User: The target is a macro domain-containing protein from Pseudomonadota.

Target sequence: MSTPEIIFVFGSNVNGFHAGGAARYALDHYGAIWGAGYGLQGNAYAIPTMDHEMQTLSVDAIADHVAEFISFARERQQMSFLVTAIGCGIAGHDPADIGPLFAGVPENVFLSGKLTAALR

Starting nanobody, numbered sequentially along the chain: QVQLVETGGGLVQAGGSLRLSCAASGNISSIDTMGWFRQAPGKQRELVAAINNDGRIKYADSVKGRFTISRDNTKGSVYLQMNSLKPEDTAVYYCAALVEVGPDQYRMYWGRGTQVTVSS

Predicted complex (target, then binder):
């Protein structure tokens, strides 16, 4: 645990096959753990957006994982969470569908511009 | 496009061993991850073991210490050595490959499966 408490929050598949996009970036640069599909790992946090067959999870399934993330983040105010546009890259959801899932996040959660724009 | 062919399944007594092989053909240079999933009757398909092109490996908890995955990157082949087999390991075993099909786009390809039956 180092002094920069910045946590990179990325969309994953439930298998943790961090092959491309934000997931590969987290693997290469933030200590994400290959084979870990959810939760805190190194200086990264995985929110599942794709299932074990690389099919996109429904917005409702993603919402459950986002709620778990928000609860996790609320309990850890010493950490700062930088949230990518999860579910909007490889998973293919519209930011307008994903952004509302992050309404009311605590002050230590910083949303990407794509998600912030979609909240309105 | 990638085709996957499994061999090595069969009937074995509990405590025995089997070695599964899977050969990929087609665009094998675009394969990121190869692995094995299994599906028992009435159950969902589950990950058994996977290995990516960097050599990172994941096992399901139920098989750790008993199964070993390995990969020949030059041949596009993946292998599963299954030791100390239990009746609970009875399933159709599917080879899977995670393939980059476009810029930052990934698709899972599946073999047709090979039956493994472990008698008590």
């Amino acid at each position: 645990m180092s002094t920069p408490e910045i946590i990179f929050v990325f969309g994953s598949n439930v298998n943790g096959f961090h092959a491309g996009g934000a997931a590969r970036y987290a693997l290469d640069h933030y200590g994400a753990i290959w084979g870990a599909g959810y939760g805190l790992q190194g200086n990264a946090y995985a929110i599942p957006t794709m299932d074990h067959e690389m099919q996109t999870l429904s917005v409702d399934a993603i919402a459950d994982h986002v709620a778990e993330f928000i609860s996790f983040a609320r309990e850890r105010q010493q950490m700062s969470f930088l949230v990518t546009a999860i579910g909007c890259g490889i998973a293919g959801h519209d930011p307008a569908d994903i952004g509302p899932l992050f309404a009311g996040v605590p002050e230590n959660v910083f949303l990407s511009g794509k998600l912030t724009a979609a909240l309105r | 496009q990638v085709q996957l062919v499994e061999t090595g399944g069969g009937l074995v007594q509990a405590g025995g061993s089997l070695r599964l092989s899977c050969a990929a053909s087609g665009n094998i240079s675009s394969i990121d991850t190869m692995g094995w999933f299994r599906q028992a009757p009435g159950k969902q398909r589950e990950l058994v073991a996977a290995i990516n092109n960097d050599g990172r490996i994941k096992y399901a908890d139920s098989v750790k210490g008993r199964f070993t995955i390995s990969r020949d990157n030059t041949k596009g082949s993946v292998y599963l050595q299954m030791n100390s087999l239990k009746p609970e390991d009875t399933a159709v075993y599917y080879c899977a490959a995670l393939v980059e099909v476009g810029p930052d786009q990934y698709r899972m390809y599946w073999g047709r499966g090979t039956q493994v039956t472990v008698s008590s």

Reply: Every structure and outcome here is predicted, with no measured binding data involved.

User: The binder's Arg56 in CDR2 lies against target Leu27 and Trp34, near the like-charged Arg24. Binder Ile57 grazes Trp34, and Asp104 in CDR3 hydrogen-bonds to the backbone of target Gly21. Is the R56D, I57V, D104Q variant a weaker or stronger partner?

Reply: Far weaker, the prediction suggests, with no reliable bound pose. An acid near target Arg24 looks attractive on paper, but its effect cannot be separated from the other substitutions. The starting design remains the parent, the best so far, on which the next variant is built.

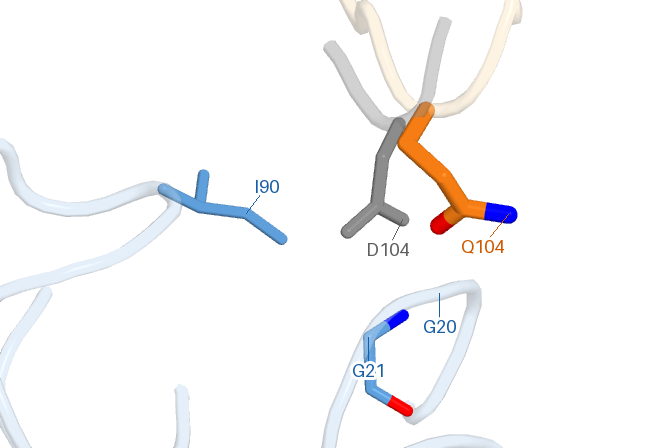
D104Q laid onto the parent's pose, with the old side chain gray, the new one orange, and target Gly20, Gly21 and Ile90 blue. Throughout, dashed lines are the polar contacts of just the one model drawn; a bond that most other predictions lack is treated as absent in the text.

User: Binder Ile51 brushes target Trp34, Leu98 in CDR3 rests on target Phe17 and Met54, and binder Asp104 bonds to Gly21. Would ordering I51L, L98I and D104W together give me a better binder?

Reply: No, a much worse one is predicted. It has no dependable placement on the target, so the contacts cannot show which substitution is responsible.

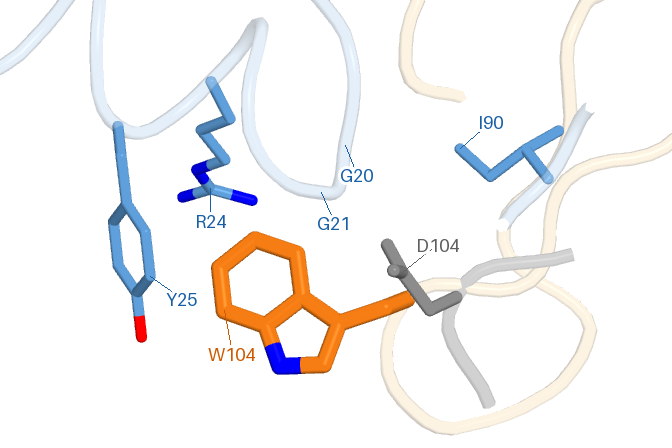
D104W with target Gly20, Gly21, Arg24, Tyr25 and Ile90.

User: Asp32 in CDR1 touches target Ala19, binder Arg56 meets Leu27 and Trp34, and Met108 in CDR3 meets target Phe17 and Met54. True or false: with D32L, R56K and M108Y, the variant no longer binds as well as the parent.

Reply: True, it is predicted to bind far less well. No convincing complex emerges, even though lysine preserves the charge at 56, and no single substitution can be blamed.

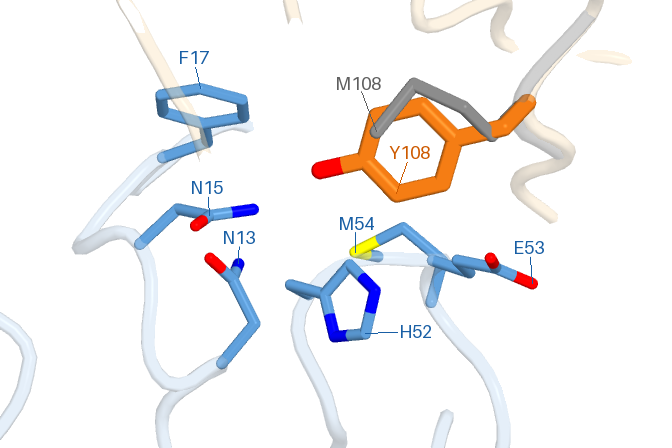
M108Y laid onto the parent's pose, with target Phe17, His52, Glu53 and Met54.

User: Asn52 in CDR2 sits against target Trp34. If N52D were adopted, would it be worth keeping?

Reply: Yes, predicted binding improves, and this becomes the parent. Asp52 stays against Trp34 and adds a hydrogen bond to it, probably because a carboxylate is a good acceptor for the indole NH. That seems to outweigh binder Ala50 losing touch with Trp34, and binder Arg56 with Leu27.

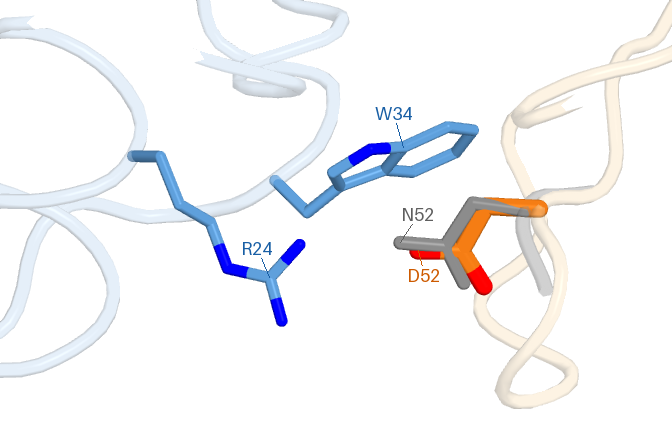
N52D with target Arg24 and Trp34.

User: Thr33 in CDR1 contacts target Phe17 and Trp34. Is the T33V variant a weaker or stronger partner?

Reply: Weaker, by the prediction, so threonine stays. Valine touches both rings, but binder Asp32 loses its contact with target Ala19. Since valine is about the size of threonine, the hydroxyl may help set the loop's shape.

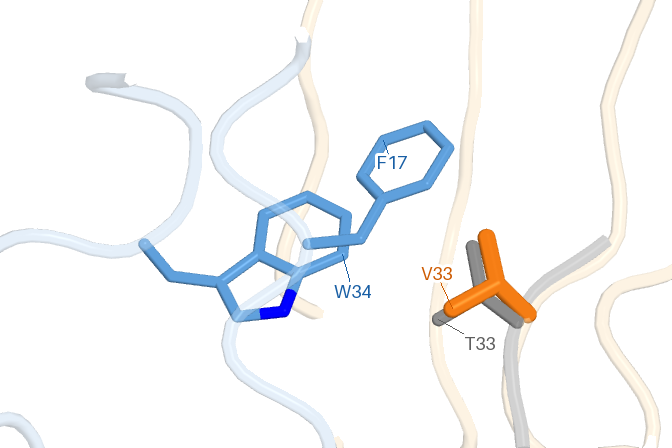
T33V with target Phe17 and Trp34.

User: Binder Leu98 rests on target Phe17 and Met54. Would ordering L98Y give me a better binder than I have now?

Reply: Yes, a better one is predicted, and it is carried forward. Tyr98 keeps both contacts and also reaches target Ala19, while binder Met108 comes off Phe17 and binder Asp104 off target Gly20. The flat ring probably covers this hydrophobic patch more fully than leucine.

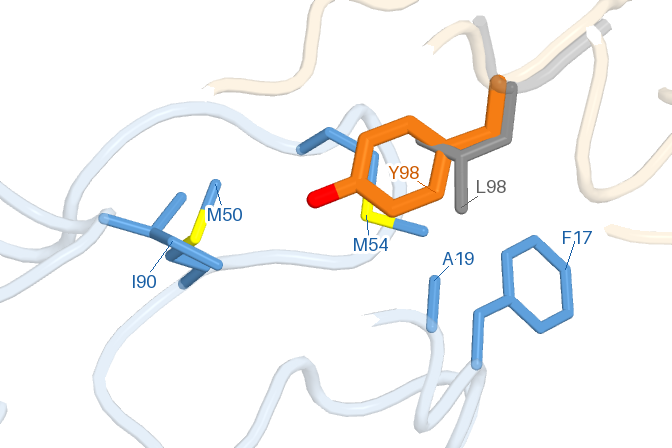
L98Y with target Phe17, Ala19, Met50, Met54 and Ile90.

User: Binder Tyr98 now spans target Phe17, Ala19 and Met54. True or false: with Y98W, the variant no longer binds as well as the parent.

Reply: True, computed binding is far poorer. The pose shifts, and Trp98 touches target Met54 and Ile90 while leaving Phe17 and Ala19. The double ring is probably too bulky for the space tyrosine fills.

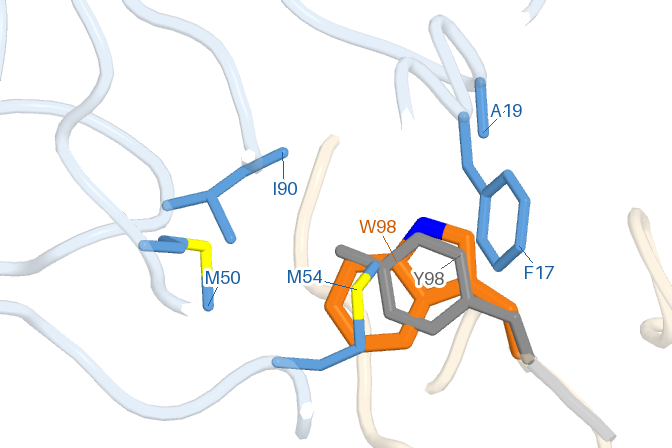
Y98W with target Phe17, Ala19, Met50, Met54 and Ile90.

User: Binder Arg56 leans on target Trp34. Would R56G be worth keeping?

Reply: No, predicted binding declines sharply, and the pose becomes uncertain. Glycine removes the side chain that covers the indole and may also loosen CDR2.

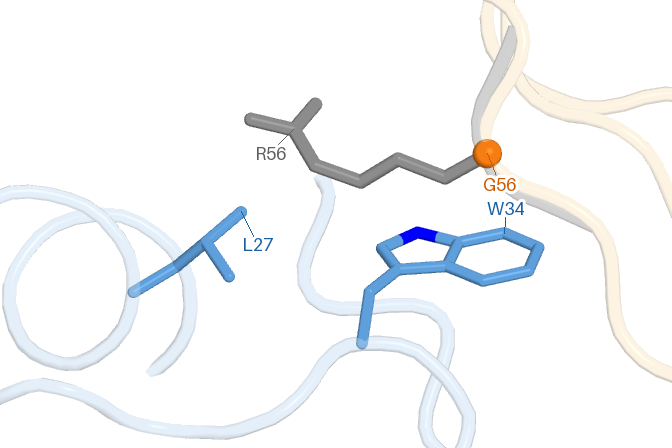
R56G laid onto the parent's pose, with target Leu27 and Trp34.

User: Binder Asp52 lies against target Trp34, which binder Ile57 only grazes, and binder Met108 touches target Met54. Is the D52W, I57M, M108T variant a weaker or stronger partner?

Reply: Much weaker, it appears from the prediction, which finds no trustworthy pose. Tryptophan at 52 could crowd Trp34, but this variant does not isolate that effect.

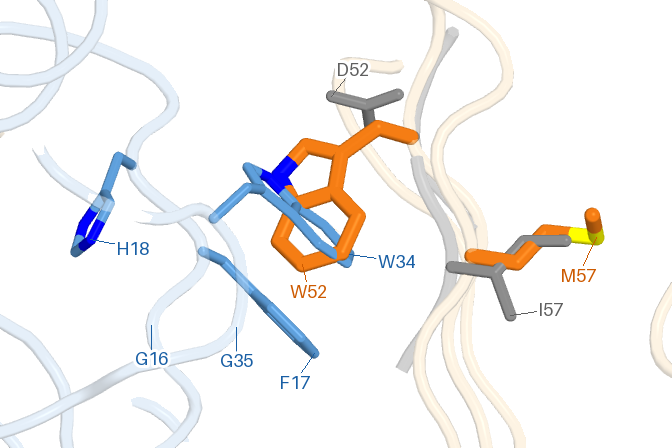
D52W and I57M laid onto the parent's pose, with target Phe17, His18, Trp34 and Gly35.

User: Ala50 in CDR2 touches target Phe17. Would ordering A50Y give me a better binder?

Reply: No, a far worse one is expected, with no clear binding arrangement. Alanine already reaches Phe17 despite its small size, so there is probably no room for a ring.

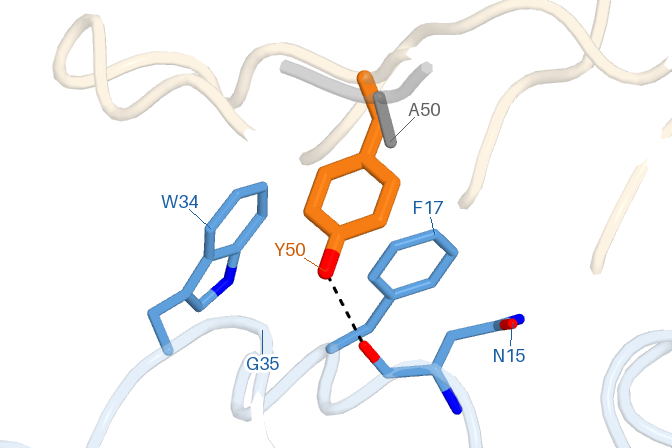
A50Y with target Asn15, Phe17, Trp34 and Gly35.

User: In CDR3, Asp104 bonds to the backbone of target Gly21, and Gln105 makes no lasting contact. Binder Tyr106 lies on target Ala19 and Gly20 and hydrogen-bonds to the Ala19 backbone. True or false: with D104N, Q105R and Y106F, the variant no longer binds as well as the parent.

Reply: False; it is predicted to bind better and becomes the parent. Asn104 keeps the Gly21 bond, and Arg105 likewise finds no steady partner. Phe106 gives up its hydrogen bond, stays on Ala19 and Gly20, and adds target Ile90. Framework Leu47 also gains a contact with target Asn15. Better hydrophobic packing at 106 may contribute, but the gain belongs to the substitutions as a group.

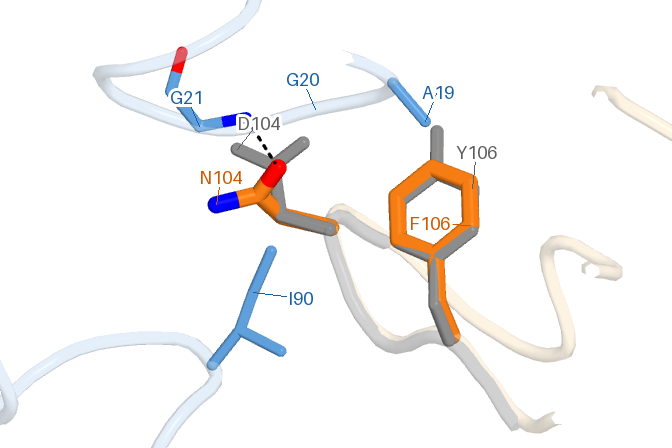
Y106F and D104N with target Ala19, Gly20, Gly21 and Ile90.

User: Binder Arg56 still rests on target Trp34. If R56F were adopted, would it be worth keeping?

Reply: No, modelled binding falls steeply, leaving no reliable pose. Phenylalanine could in principle stack on tryptophan, so arginine may offer something more, such as reach or a cation–π interaction.

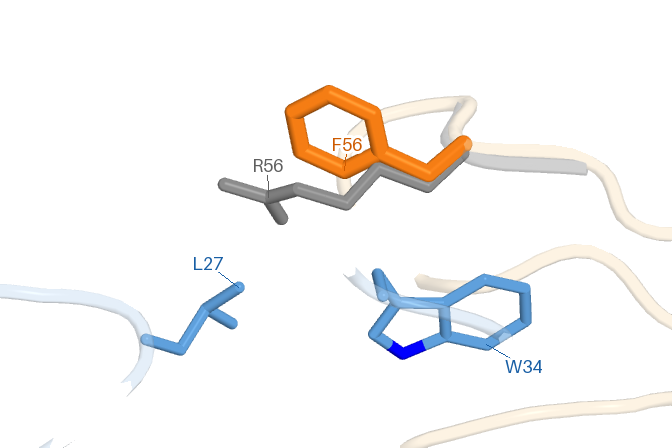
R56F laid onto the parent's pose, with target Leu27 and Trp34.

User: Binder Asp52 and Asn104 hydrogen-bond to target Trp34 and Gly21 respectively, while binder Tyr98 covers Phe17, Ala19 and Met54. Is the D52W, Y98A, N104E variant a weaker or stronger partner?

Reply: Far weaker in the prediction, and it cannot be placed with any certainty. Losing both Asp52 and Tyr98, each helpful when introduced alone, is a plausible cause, though each substitution's share is unknown.

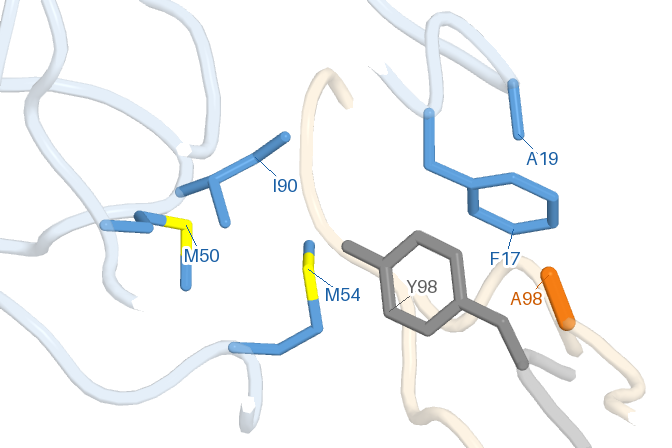
Y98A with target Phe17, Ala19, Met50, Met54 and Ile90.

User: Binder Thr33 meets target Phe17 and Trp34. Would ordering T33Y give me a better binder?

Reply: No, a worse one is predicted. Tyr33 touches both rings, and binder Lys58 gains a contact with Phe17, so the contacts do not explain the decline. As valine also does worse, the position may prefer a side chain that is both small and polar.

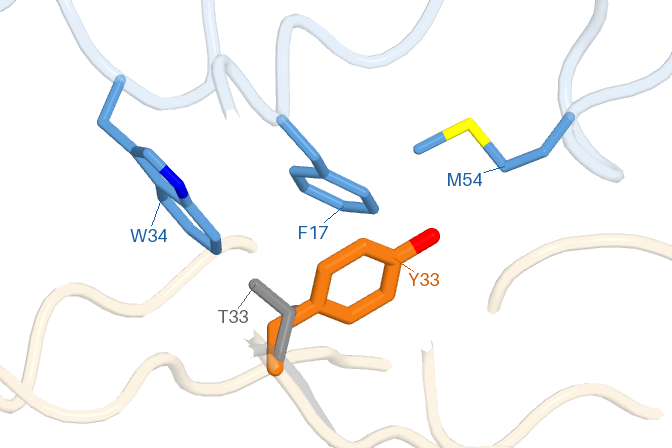
T33Y with target Phe17, Trp34 and Met54.

User: R56I replaces the binder arginine lying on target Trp34. True or false: this variant no longer binds as well as the parent.

Reply: True, it is expected to bind much less well, with no well-defined complex. Glycine, phenylalanine and isoleucine all fall far short here, suggesting that neither flexibility nor hydrophobic bulk replaces arginine's long, charged side chain.

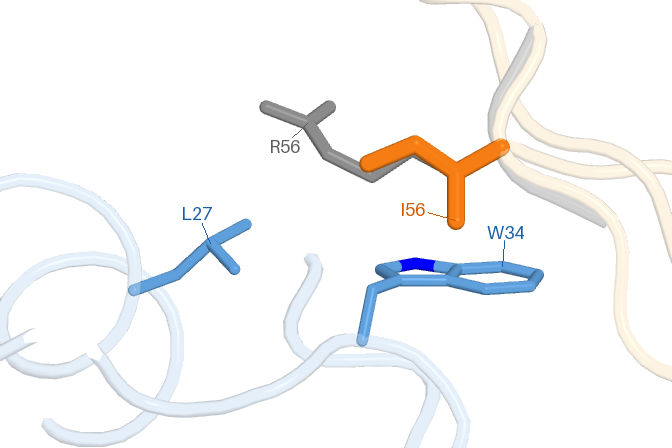
R56I laid onto the parent's pose, with target Leu27 and Trp34.

User: Binder Asp52 touches target Trp34 and hydrogen-bonds to it. Would D52E be worth keeping?

Reply: No, predicted binding drops greatly, and no credible pose remains. The charge is unchanged, so the extra methylene probably misplaces the carboxylate or crowds the site.

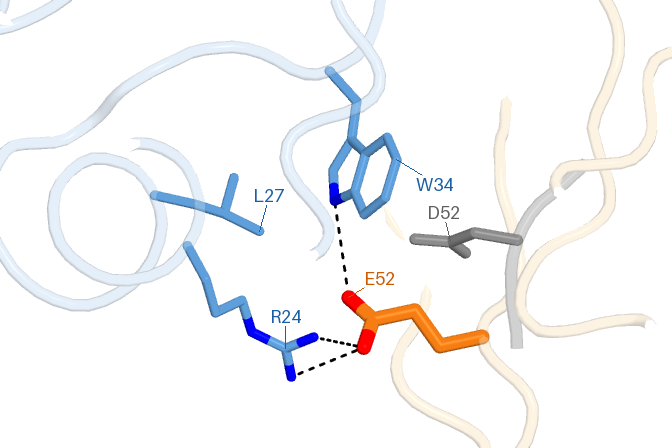
D52E with target Arg24, Leu27 and Trp34.

User: Which design comes out best overall?

Reply: The one carrying N52D, L98Y, D104N, Q105R and Y106F. It is predicted to bind far better than the starting design, with a confidently modelled interface.

Its sequence: QVQLVETGGGLVQAGGSLRLSCAASGNISSIDTMGWFRQAPGKQRELVAAIDNDGRIKYADSVKGRFTISRDNTKGSVYLQMNSLKPEDTAVYYCAAYVEVGPNRFRMYWGRGTQVTVSS

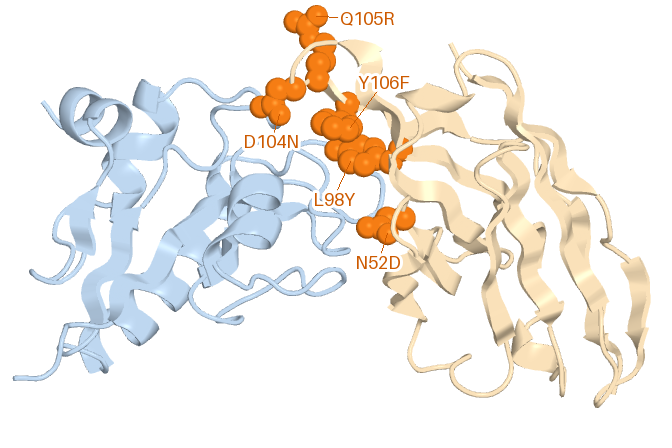
The whole final complex, with the target pale blue, the binder pale orange and side chains that differ from the start as orange spheres.

User: What does this target want from a binder?

Reply: The predictions favor a close fit around target Phe17 and Trp34. At Trp34, they favor a short hydrogen-bond acceptor, binder Asp52, together with Arg56. Small binder residues suit Phe17: Ala50, and the polar Thr33, which touches both rings.

In CDR3, they favor tyrosine at 98 across target Phe17, Ala19 and Met54. Binder Asn104, Arg105 and Phe106 are favored as a set, with Asn104 bonding to the target's Gly21 backbone and Phe106 covering Ala19, Gly20 and Ile90.

Other modelled contacts are not tested by substitution. Binder Lys58 bonds to the backbones of target Asn15 and Gly35, and framework Leu47 lies on Asn15 and Phe17. Framework Phe37, Arg45 and Trp110 meet the target's His52–Glu53 stretch, where Arg45 forms a salt bridge with Glu53.

The predictions argue against replacing binder Arg56 or Thr33, lengthening the acid at 52, putting a large ring at 50, or enlarging 98 to tryptophan. Even beside the target's aromatic residues, added bulk appears to help only where there is room for it.